# Editing a nanobody against PqqA binding protein

The target is the bacterial PqqA binding protein: MAALTTQTIVRLTPTYRLQWEPVQNAYVLLYPEGMVTLNATAGEILTRCDGMHRVAEIIADLQRLYPETDAATHLSADVLEFMEIARNEGWLRTV

The starting nanobody, numbered sequentially rather than by an antibody scheme, is: EVQLVESGGGLVQTGDSLRLSCAASGSDVSDLTMAWFRQAPGKQRELVARVLKFDVTIYADFAKVRFTISRDTAKQTVYLQMSSLRPEDTAVYYCAVQIGDDMYWGQGTQVTVSS

This is the structural model for those sequences.
């Protein structure tokens, strides 16, 4: 299975529903067997996984939300690593 | 070799809360997937909750409202906060850590919920 790259396009797997939960102040993924709770950054990543954008485009958009310049390098690596975790868990697929 | 020691189990009444702890030693577990499982007599061991890198948490459906998994990296400890306990929550609760493709388990702590 090939590693994700910044040119990969990803989408949320249809059986998972991403929601903002105001009471918990957190994003959650809901599916029939359980629930995933996400920090804000992970949630913002998944909201952009729509099957229409390359990873590079998602990273660029997130950099506008988190404008600290030194974080930009770590943001790219962290986004790719999180997306690999999410793919391994079945939350995302490649297009 | 990693060692996991669970604590905090015991006998409680329906509706009570209980906090389980799992202290890890022998390896740095800060970025590793850790989990709580439970096994009632005569049943298969089942996942309760997992915490992954980036502190992403995953709950089984029965646990998603009443249980919270968390991690204290400084103490190398994972917790399971259980609330609104019911007799069907009676089980041995096991802490686990995933290292590579392998799972490592603690000895378990008994939780018994009476009417």
């Amino acid at each position: 299975m090939a590693a994700l790259t910044t040119q990969t396009i990803v989408r949320l797997t249809p059986t998972y529903r991403l929601q903002w939960e105001p009471v918990q102040n957190a994003y959650v993924l809901l599916y029939p067997e359980g629930m995933v709770t996400l920090n804000a950054t992970a949630g913002e990543i998944l909201t952009r996984c729509d099957g229409m954008h390359r990873v590079a485009e998602i990273i660029a958009d997130l950099q506008r939300l988190y404008p600290e310049t030194d974080a930009a390098t770590h943001l790219s690596a962290d986004v790719l690593e999180f997306m690999e975790i999410a793919r391994n868990e079945g939350w995302l697929r490649t297009v | 070799e990693v060692q996991l020691v669970e604590s905090g189990g015991g006998l409680v009444q329906t509706g009570d809360s209980l906090r389980l702890s799992c202290a890890a030693s022998g390896s740095d577990v800060s970025d590793l997937t850790m989990a709580w499982f439970r096994q009632a007599p005569g049943k298969q061991r089942e996942l309760v909750a997992r915490v992954l890198k980036f502190d992403v948490t995953i709950y089984a459906d029965f646990a998603k409202v009443r249980f919270t998994i968390s991690r204290d990296t400084a103490k190398q400890t994972v917790y399971l906060q259980m609330s609104s306990l019911r007799p069907e929550d009676t089980a041995v609760y096991y802490c686990a850590v995933q290292i590579g493709d392998d799972m490592y388990w603690g000895q378990g702590t008994q939780v018994t919920v009476s009417s």

Every structure and binding outcome described here is computed, and none has been measured.

## V56I and Y59W

With V56I and Y59W, both in CDR2, predicted binding is essentially unchanged. V56 rests against target L38 and W91, and the longer isoleucine also reaches F82. W59 retains the tyrosine's backbone hydrogen bond and side-chain contact with target M35, and adds a hydrogen bond to T37. The extra contacts bring no evident gain, and the starting design remains the parent sequence.

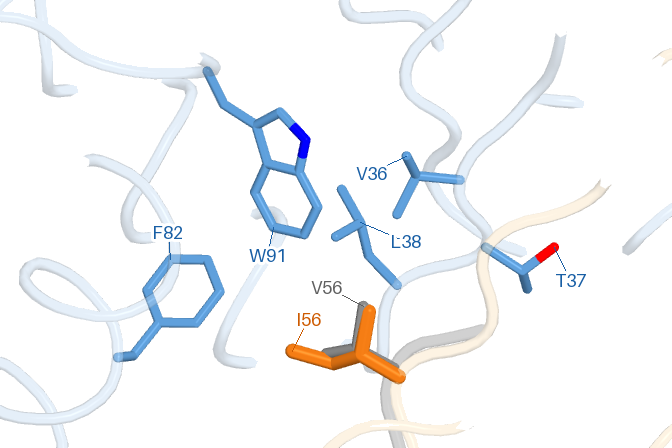
V56I is shown with the old side chain in gray, the new one in orange and target V36, T37, L38, F82 and W91 in blue. Dashes in these pictures mark polar contacts in a single prediction; the discussion ignores those that don't recur across predictions.

## F54I

F54I is predicted to be strongly deleterious. In the parent sequence, this CDR2 phenylalanine lies against the helical target residues D78, E81, F82 and I85, while its backbone hydrogen-bonds to N39. The mutant cannot be placed reliably on the target and is dropped. Isoleucine is also hydrophobic, so the site probably needs the breadth and flatness of the ring.

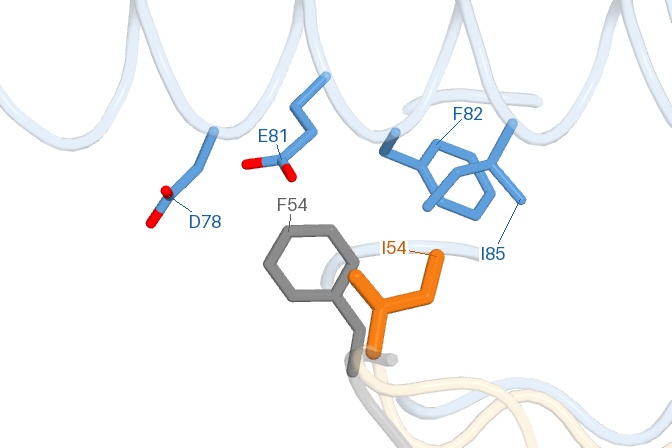
F54I is laid onto the earlier pose beside target D78, E81, F82 and I85.

## F54L and Y59K

Predicted binding is greatly reduced by F54L with Y59K, and no dependable complex emerges. Leucine removes the ring from the target's helical surface, while lysine puts a charge where Y59 meets target M35. Either could be responsible, although the first echoes F54I. Neither edit is kept.

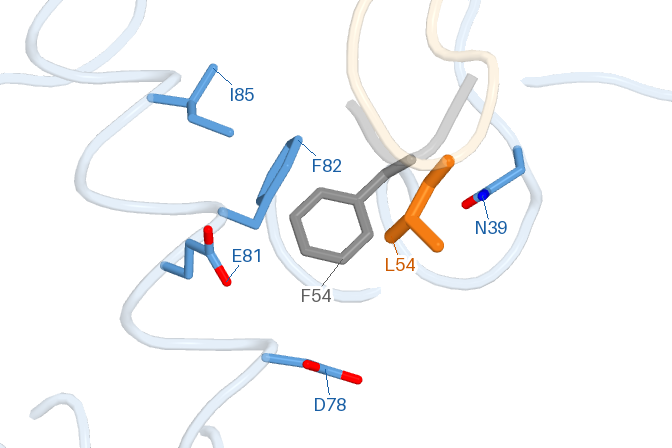
F54L is superimposed on the earlier pose near target N39, D78, E81, F82 and I85.

## R50E and F54I

Combining R50E with F54I is predicted to be highly deleterious. R50, in CDR2, forms a salt bridge with target E89, which a glutamate would be expected to repel. The mutant has no reliable binding mode and is discarded, but F54I alone has that effect, so the cost of the charge reversal is unknown.

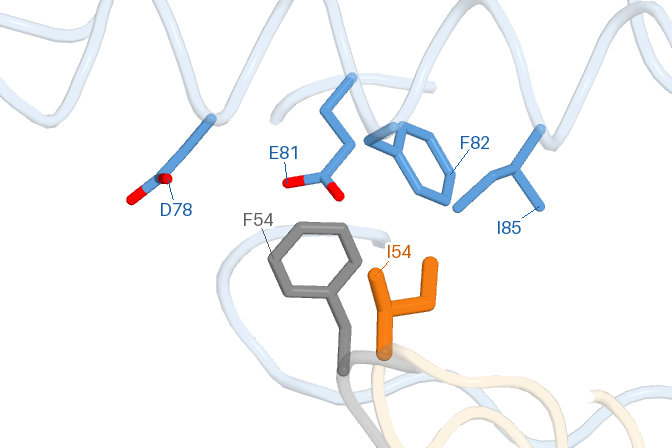
F54I appears with target D78, E81, F82 and I85.

## V56Y and T57S

For V56Y with T57S, predicted binding is reduced. S57 preserves the backbone hydrogen bond to target T37. Y56 adds target A42 and F82 to the valine's contacts, and binder L52 now touches W91. However, binder F54 loses its contacts with target D78 and F82 and its bond to N39. The bulky tyrosine plausibly crowds F54 out of position, and the parent sequence stands.

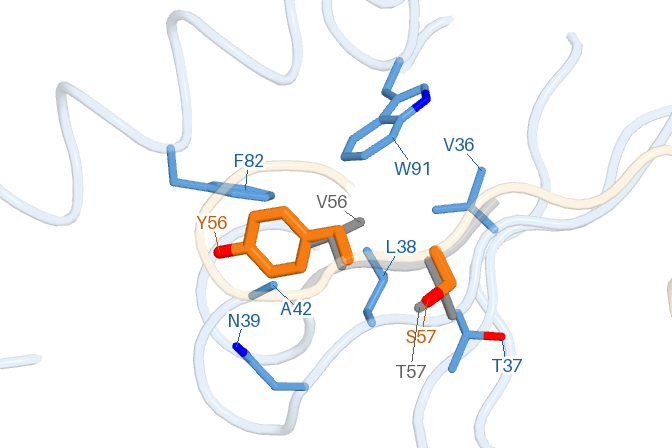
V56Y and T57S are drawn with target V36, T37, L38, N39, A42, F82 and W91.

## L32K, T57K and D101G

Predicted binding is greatly improved by L32K, T57K and D101G together. Positions 32 (CDR1) and 101 (CDR3) make no persistent target contact before or after, and K57 makes the same backbone bond to target T37 as threonine. The contacts therefore do not explain the gain. The added positive charge may suit the acidic residues around the site, but no single edit can be credited. This mutant becomes the parent sequence.

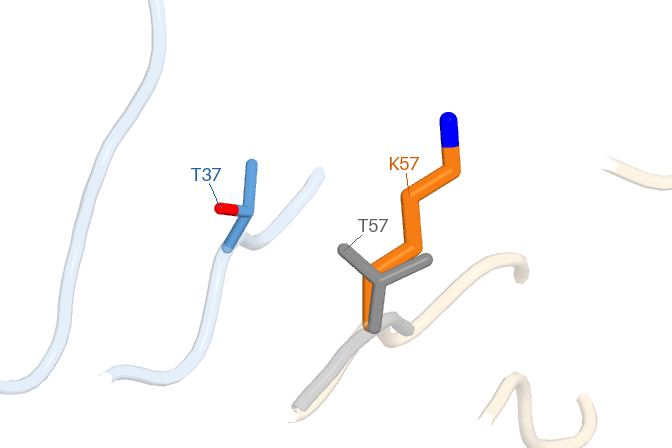
T57K is shown beside target T37.

## R50S, D55N and V56F

The mutant carrying R50S, D55N and V56F has sharply reduced predicted binding. Serine cannot form the salt bridge to target E89, and asparagine neutralizes a CDR2 residue that only grazes T37. Phenylalanine adds bulk where V56 now fits against target L38, F82 and W91, and may crowd the site as tyrosine seemed to. No trustworthy complex is available to separate these effects, and the edits are dropped.

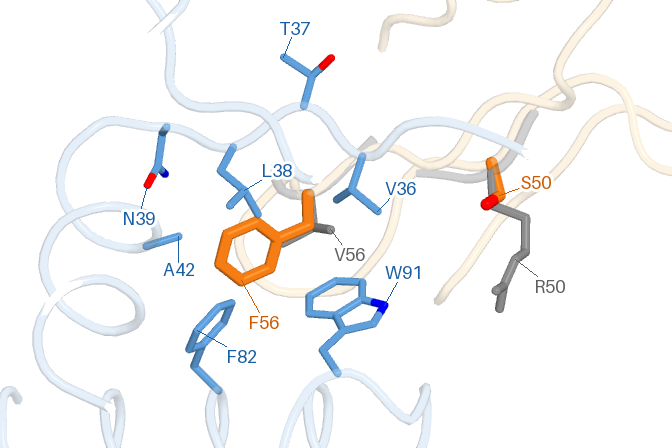
V56F and R50S are laid onto the earlier pose with target V36, T37, L38, N39, A42, F82 and W91.

## R50K, F54H and Y59M

R50K, F54H and Y59M are jointly predicted to be very deleterious, leaving the binder's placement uncertain. Lysine keeps the charge facing target E89, but histidine is smaller and more polar than F54, and methionine removes the ring lying against target M35 and T37. Even these moderate changes are not tolerated together, so the parent sequence is retained.

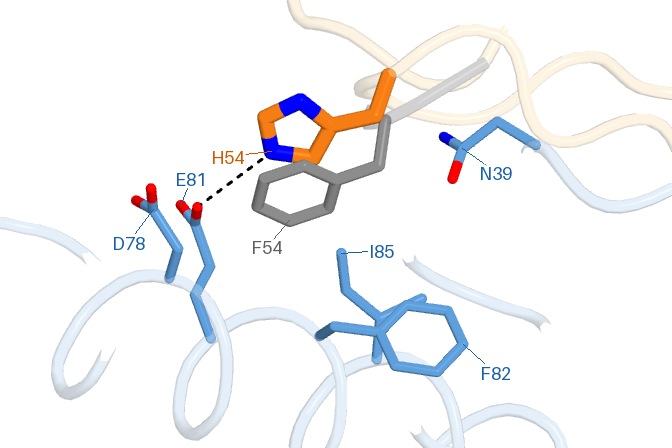
F54H appears with target N39, D78, E81, F82 and I85.

## R50T, F54E and Y59E

With R50T, F54E and Y59E, predicted binding is again greatly reduced. The edits remove the partner of target E89 and replace two contacting rings with carboxylates, one beside target D78 and E81. Lost packing and charge repulsion could both explain the lack of a credible complex. None is carried forward.

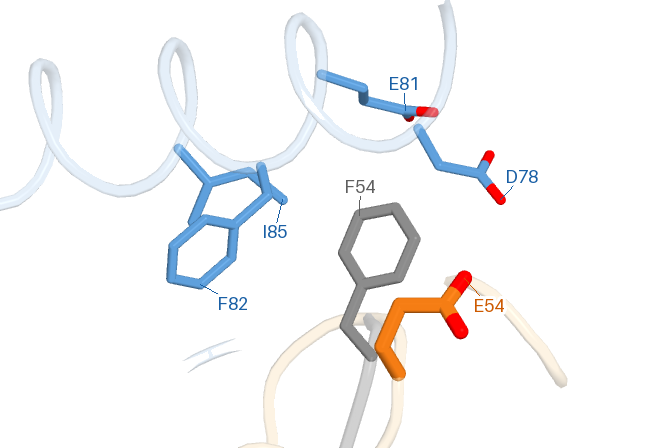
F54E is overlaid on the earlier pose beside target D78, E81, F82 and I85.

## K53Y and K57Q

The pair K53Y and K57Q is predicted to be strongly deleterious. K53, in CDR2, lies along target E81 and forms a salt bridge with it, which tyrosine cannot do. Position 57 bonds to target T37 through its backbone, as glutamine could too. The lost salt bridge is thus the likelier cause, though the mutant's placement is too uncertain to tell, and it is set aside.

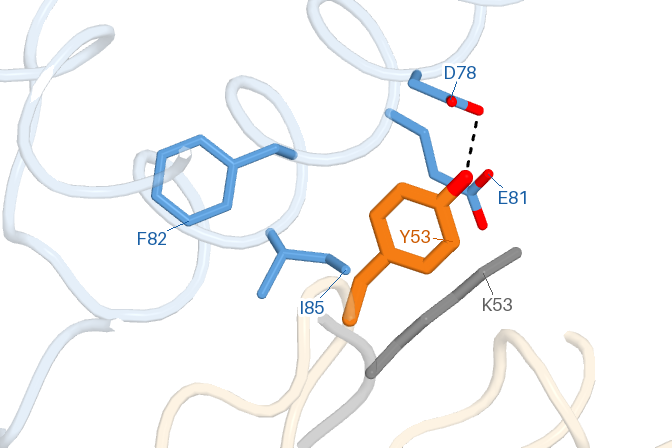
K53Y is drawn with target D78, E81, F82 and I85.

## V29I and G101D

V29I with G101D is predicted to be neutral. Neither the CDR1 nor the CDR3 position holds a steady target contact in either form. Restoring D101 at no apparent cost suggests that glycine is not essential to the earlier gain, unless I29 compensates. The parent sequence keeps V29 and G101.

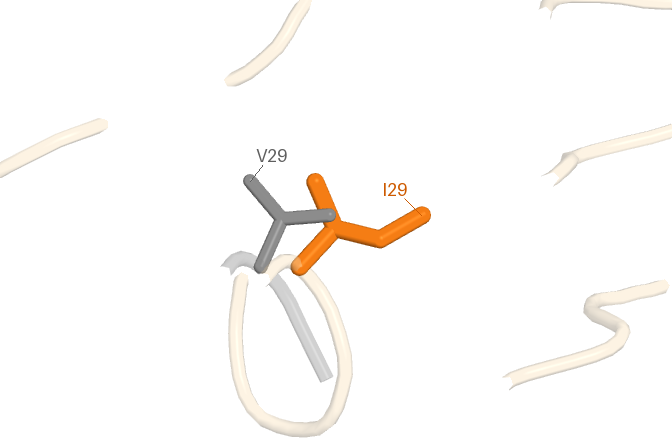
V29I is shown with no target residue close enough to draw.

## L52V, K57I and I58V

Predicted binding is severely reduced by L52V, K57I and I58V. In CDR2, L52 leans on target E89 and I58 on V36 and W91. Valine shortens both side chains and may leave gaps, while K57I removes a positive charge. With no reliable structure, the loss cannot be assigned, and all three edits are abandoned.

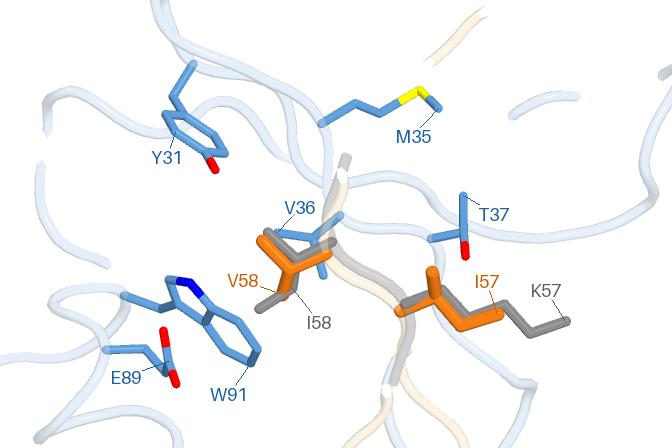
I58V and K57I appear with target Y31, M35, V36, T37, E89 and W91.

## K57Y

K57Y is predicted to be beneficial. Tyrosine keeps the backbone bond to target T37 and adds no contact, while binder V56 loses touch with target F82, so the contacts do not account for the improvement. Tyrosine's preference for extended backbones may help it pair with the target strand, and a positive charge is evidently not required here. Y57 enters the parent sequence.

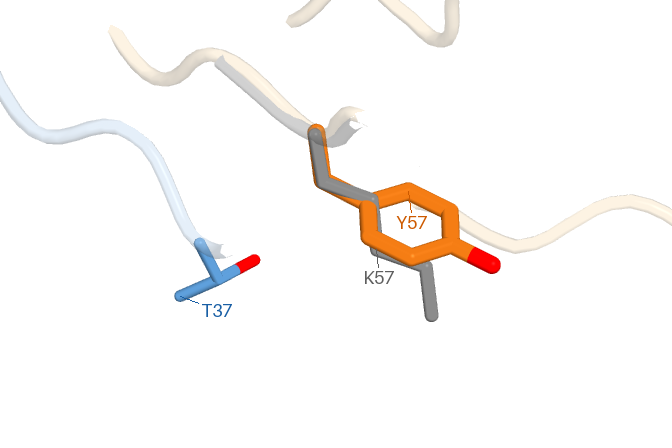
K57Y is shown next to target T37.

## D55W, I58L and Y59N

Together, D55W, I58L and Y59N leave predicted binding greatly reduced. Tryptophan is far larger than D55, which only brushes target T37, L38 and N39. Leucine reshapes the contact with target V36 and W91, and asparagine offers M35 little hydrophobic surface. Any of these could underlie the failure to model a convincing complex, and none is adopted.

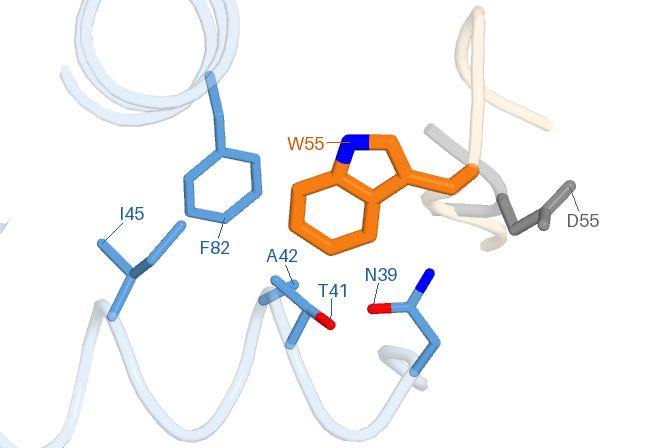
D55W is laid onto the earlier pose near target N39, T41, A42, I45 and F82.

## D55E and V56I

With D55E and V56I, predicted binding is improved. The longer glutamate forms a hydrogen bond to target N39, which aspartate only skims. Isoleucine keeps target L38 and W91 and regains F82, apparently filling this hydrophobic patch without crowding it. V56I gave no gain alongside Y59W, which hints at a role for E55, but neither edit is tested alone. Both join the parent sequence.

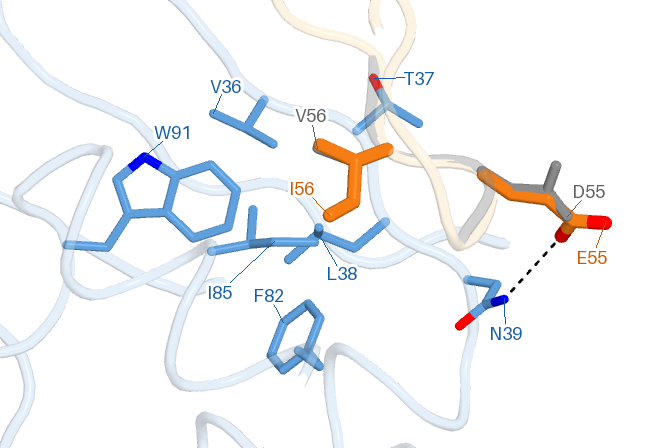
V56I and D55E are drawn with target V36, T37, L38, N39, F82, I85 and W91.

## F54E

On its own, F54E is predicted to be highly deleterious. Glutamate makes a backbone bond to target N39 but loses the ring's packing against D78, E81, F82 and I85. The damage spreads to binder K53, E55 and I56, which respectively lose packing with target E81, the bond to N39 and contact with L38. The ring appears to anchor its neighbors, and a carboxylate is probably repelled by the nearby acids. F54 stays.

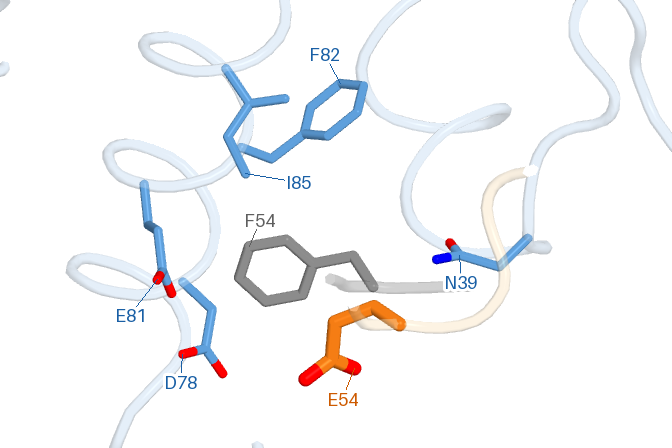
F54E appears with target N39, D78, E81, F82 and I85.

## F54S, Y57D and I58D

Predicted binding is drastically reduced by F54S, Y57D and I58D. Serine is too small to replace the anchoring ring, D57 exchanges a favored tyrosine for an acid, and D58 brings a charge to hydrophobic target V36 and W91. Each is a plausible liability. The mutant finds no dependable placement and is discarded.

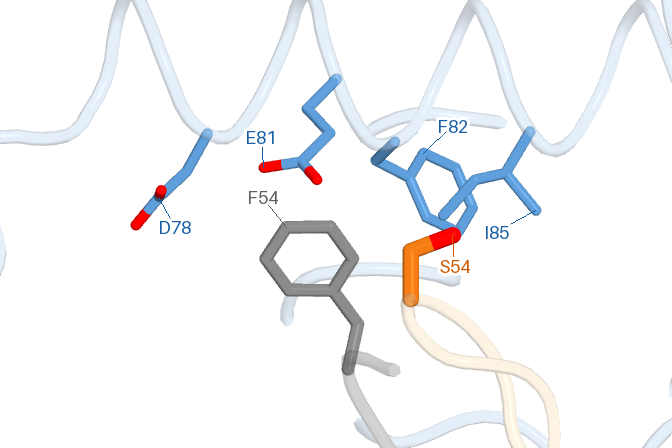
F54S is superimposed on the earlier pose with target D78, E81, F82 and I85.

## R50K, Y57F and I58H

The combination of R50K, Y57F and I58H is predicted to be strongly deleterious. K50 keeps the salt bridge to target E89, and F57 the backbone bond to T37. H58 still touches target V36 but trades W91 for packing and a hydrogen bond with Y31. The bond to target N39 also passes from binder E55 to the F54 backbone. Losing W91 is a plausible cause, although the edits are not separated, and the parent sequence is kept.

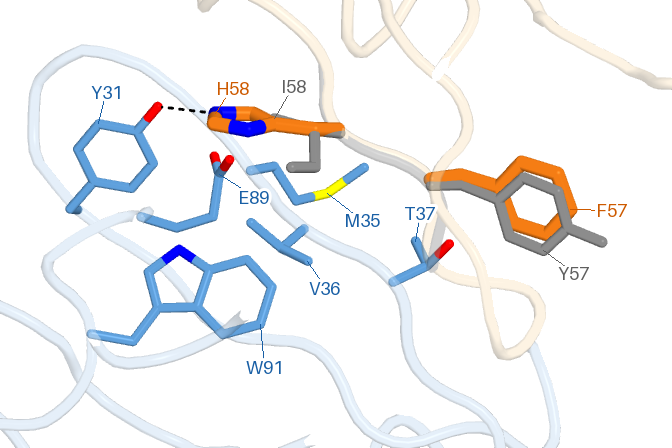
I58H and Y57F are shown with target Y31, M35, V36, T37, E89 and W91.

## I58L

I58L alone reduces predicted binding. Leucine maintains contact with target V36 but, like histidine, loses W91. Since leucine and isoleucine are isomers, the difference probably lies in shape, with branching next to the backbone letting isoleucine meet both residues. I58 is retained.

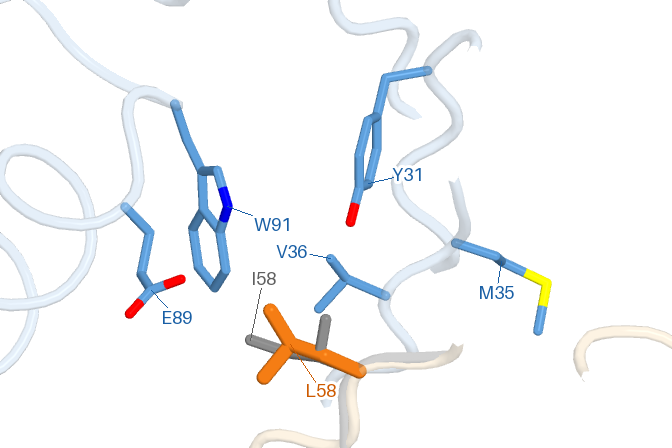
I58L is drawn with target Y31, M35, V36, E89 and W91.

## The resulting design

The best design carries L32K, D55E, V56I, T57Y and D101G. Its interface is modelled with confidence, and its predicted binding is greatly improved over the start.

Its sequence is: EVQLVESGGGLVQTGDSLRLSCAASGSDVSDKTMAWFRQAPGKQRELVARVLKFEIYIYADFAKVRFTISRDTAKQTVYLQMSSLRPEDTAVYYCAVQIGGDMYWGQGTQVTVSS

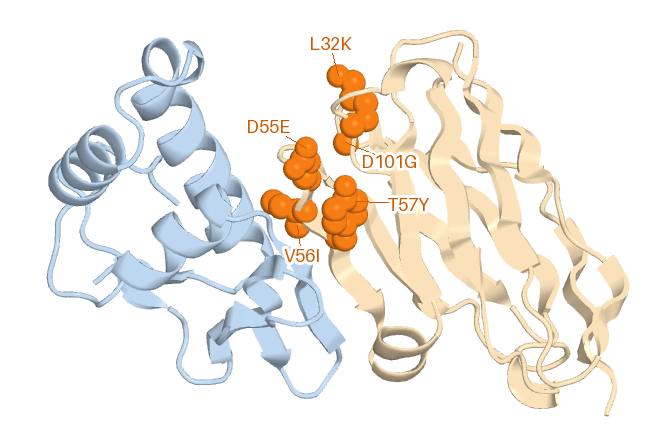
The final complex shows the target in pale blue, the binder in pale orange and side chains that differ from the start as orange spheres.

## What the target wants from a binder

The predictions favor an interface carried by CDR2. Binder positions 57 and 59 and framework D61 pair through their backbones with target T37, M35 and E33, while Y59 and framework K64 cover the M35 side chain. Tyrosine is preferred to lysine at 57, and position 59 appears to accept either tyrosine or tryptophan.

Hydrophobic shape matters as well. The predictions favor phenylalanine at 54 against target D78, E81, F82 and I85, and every mutant replacing it fares far worse. They favor isoleucine at 58 against target V36 and W91, and valine or isoleucine at 56 against L38, F82 and W91. Around this core, the best design keeps positive charges at 50 and 53 for target E89 and E81, leucine at 52 against E89, and glutamate at 55 to reach N39.

The changes to avoid are replacing F54, especially with an acid, and reshaping I58 so that it loses target W91. Aromatic bulk at 56 and removal of either salt bridge also look unfavorable, though they are tested only in combination with other edits.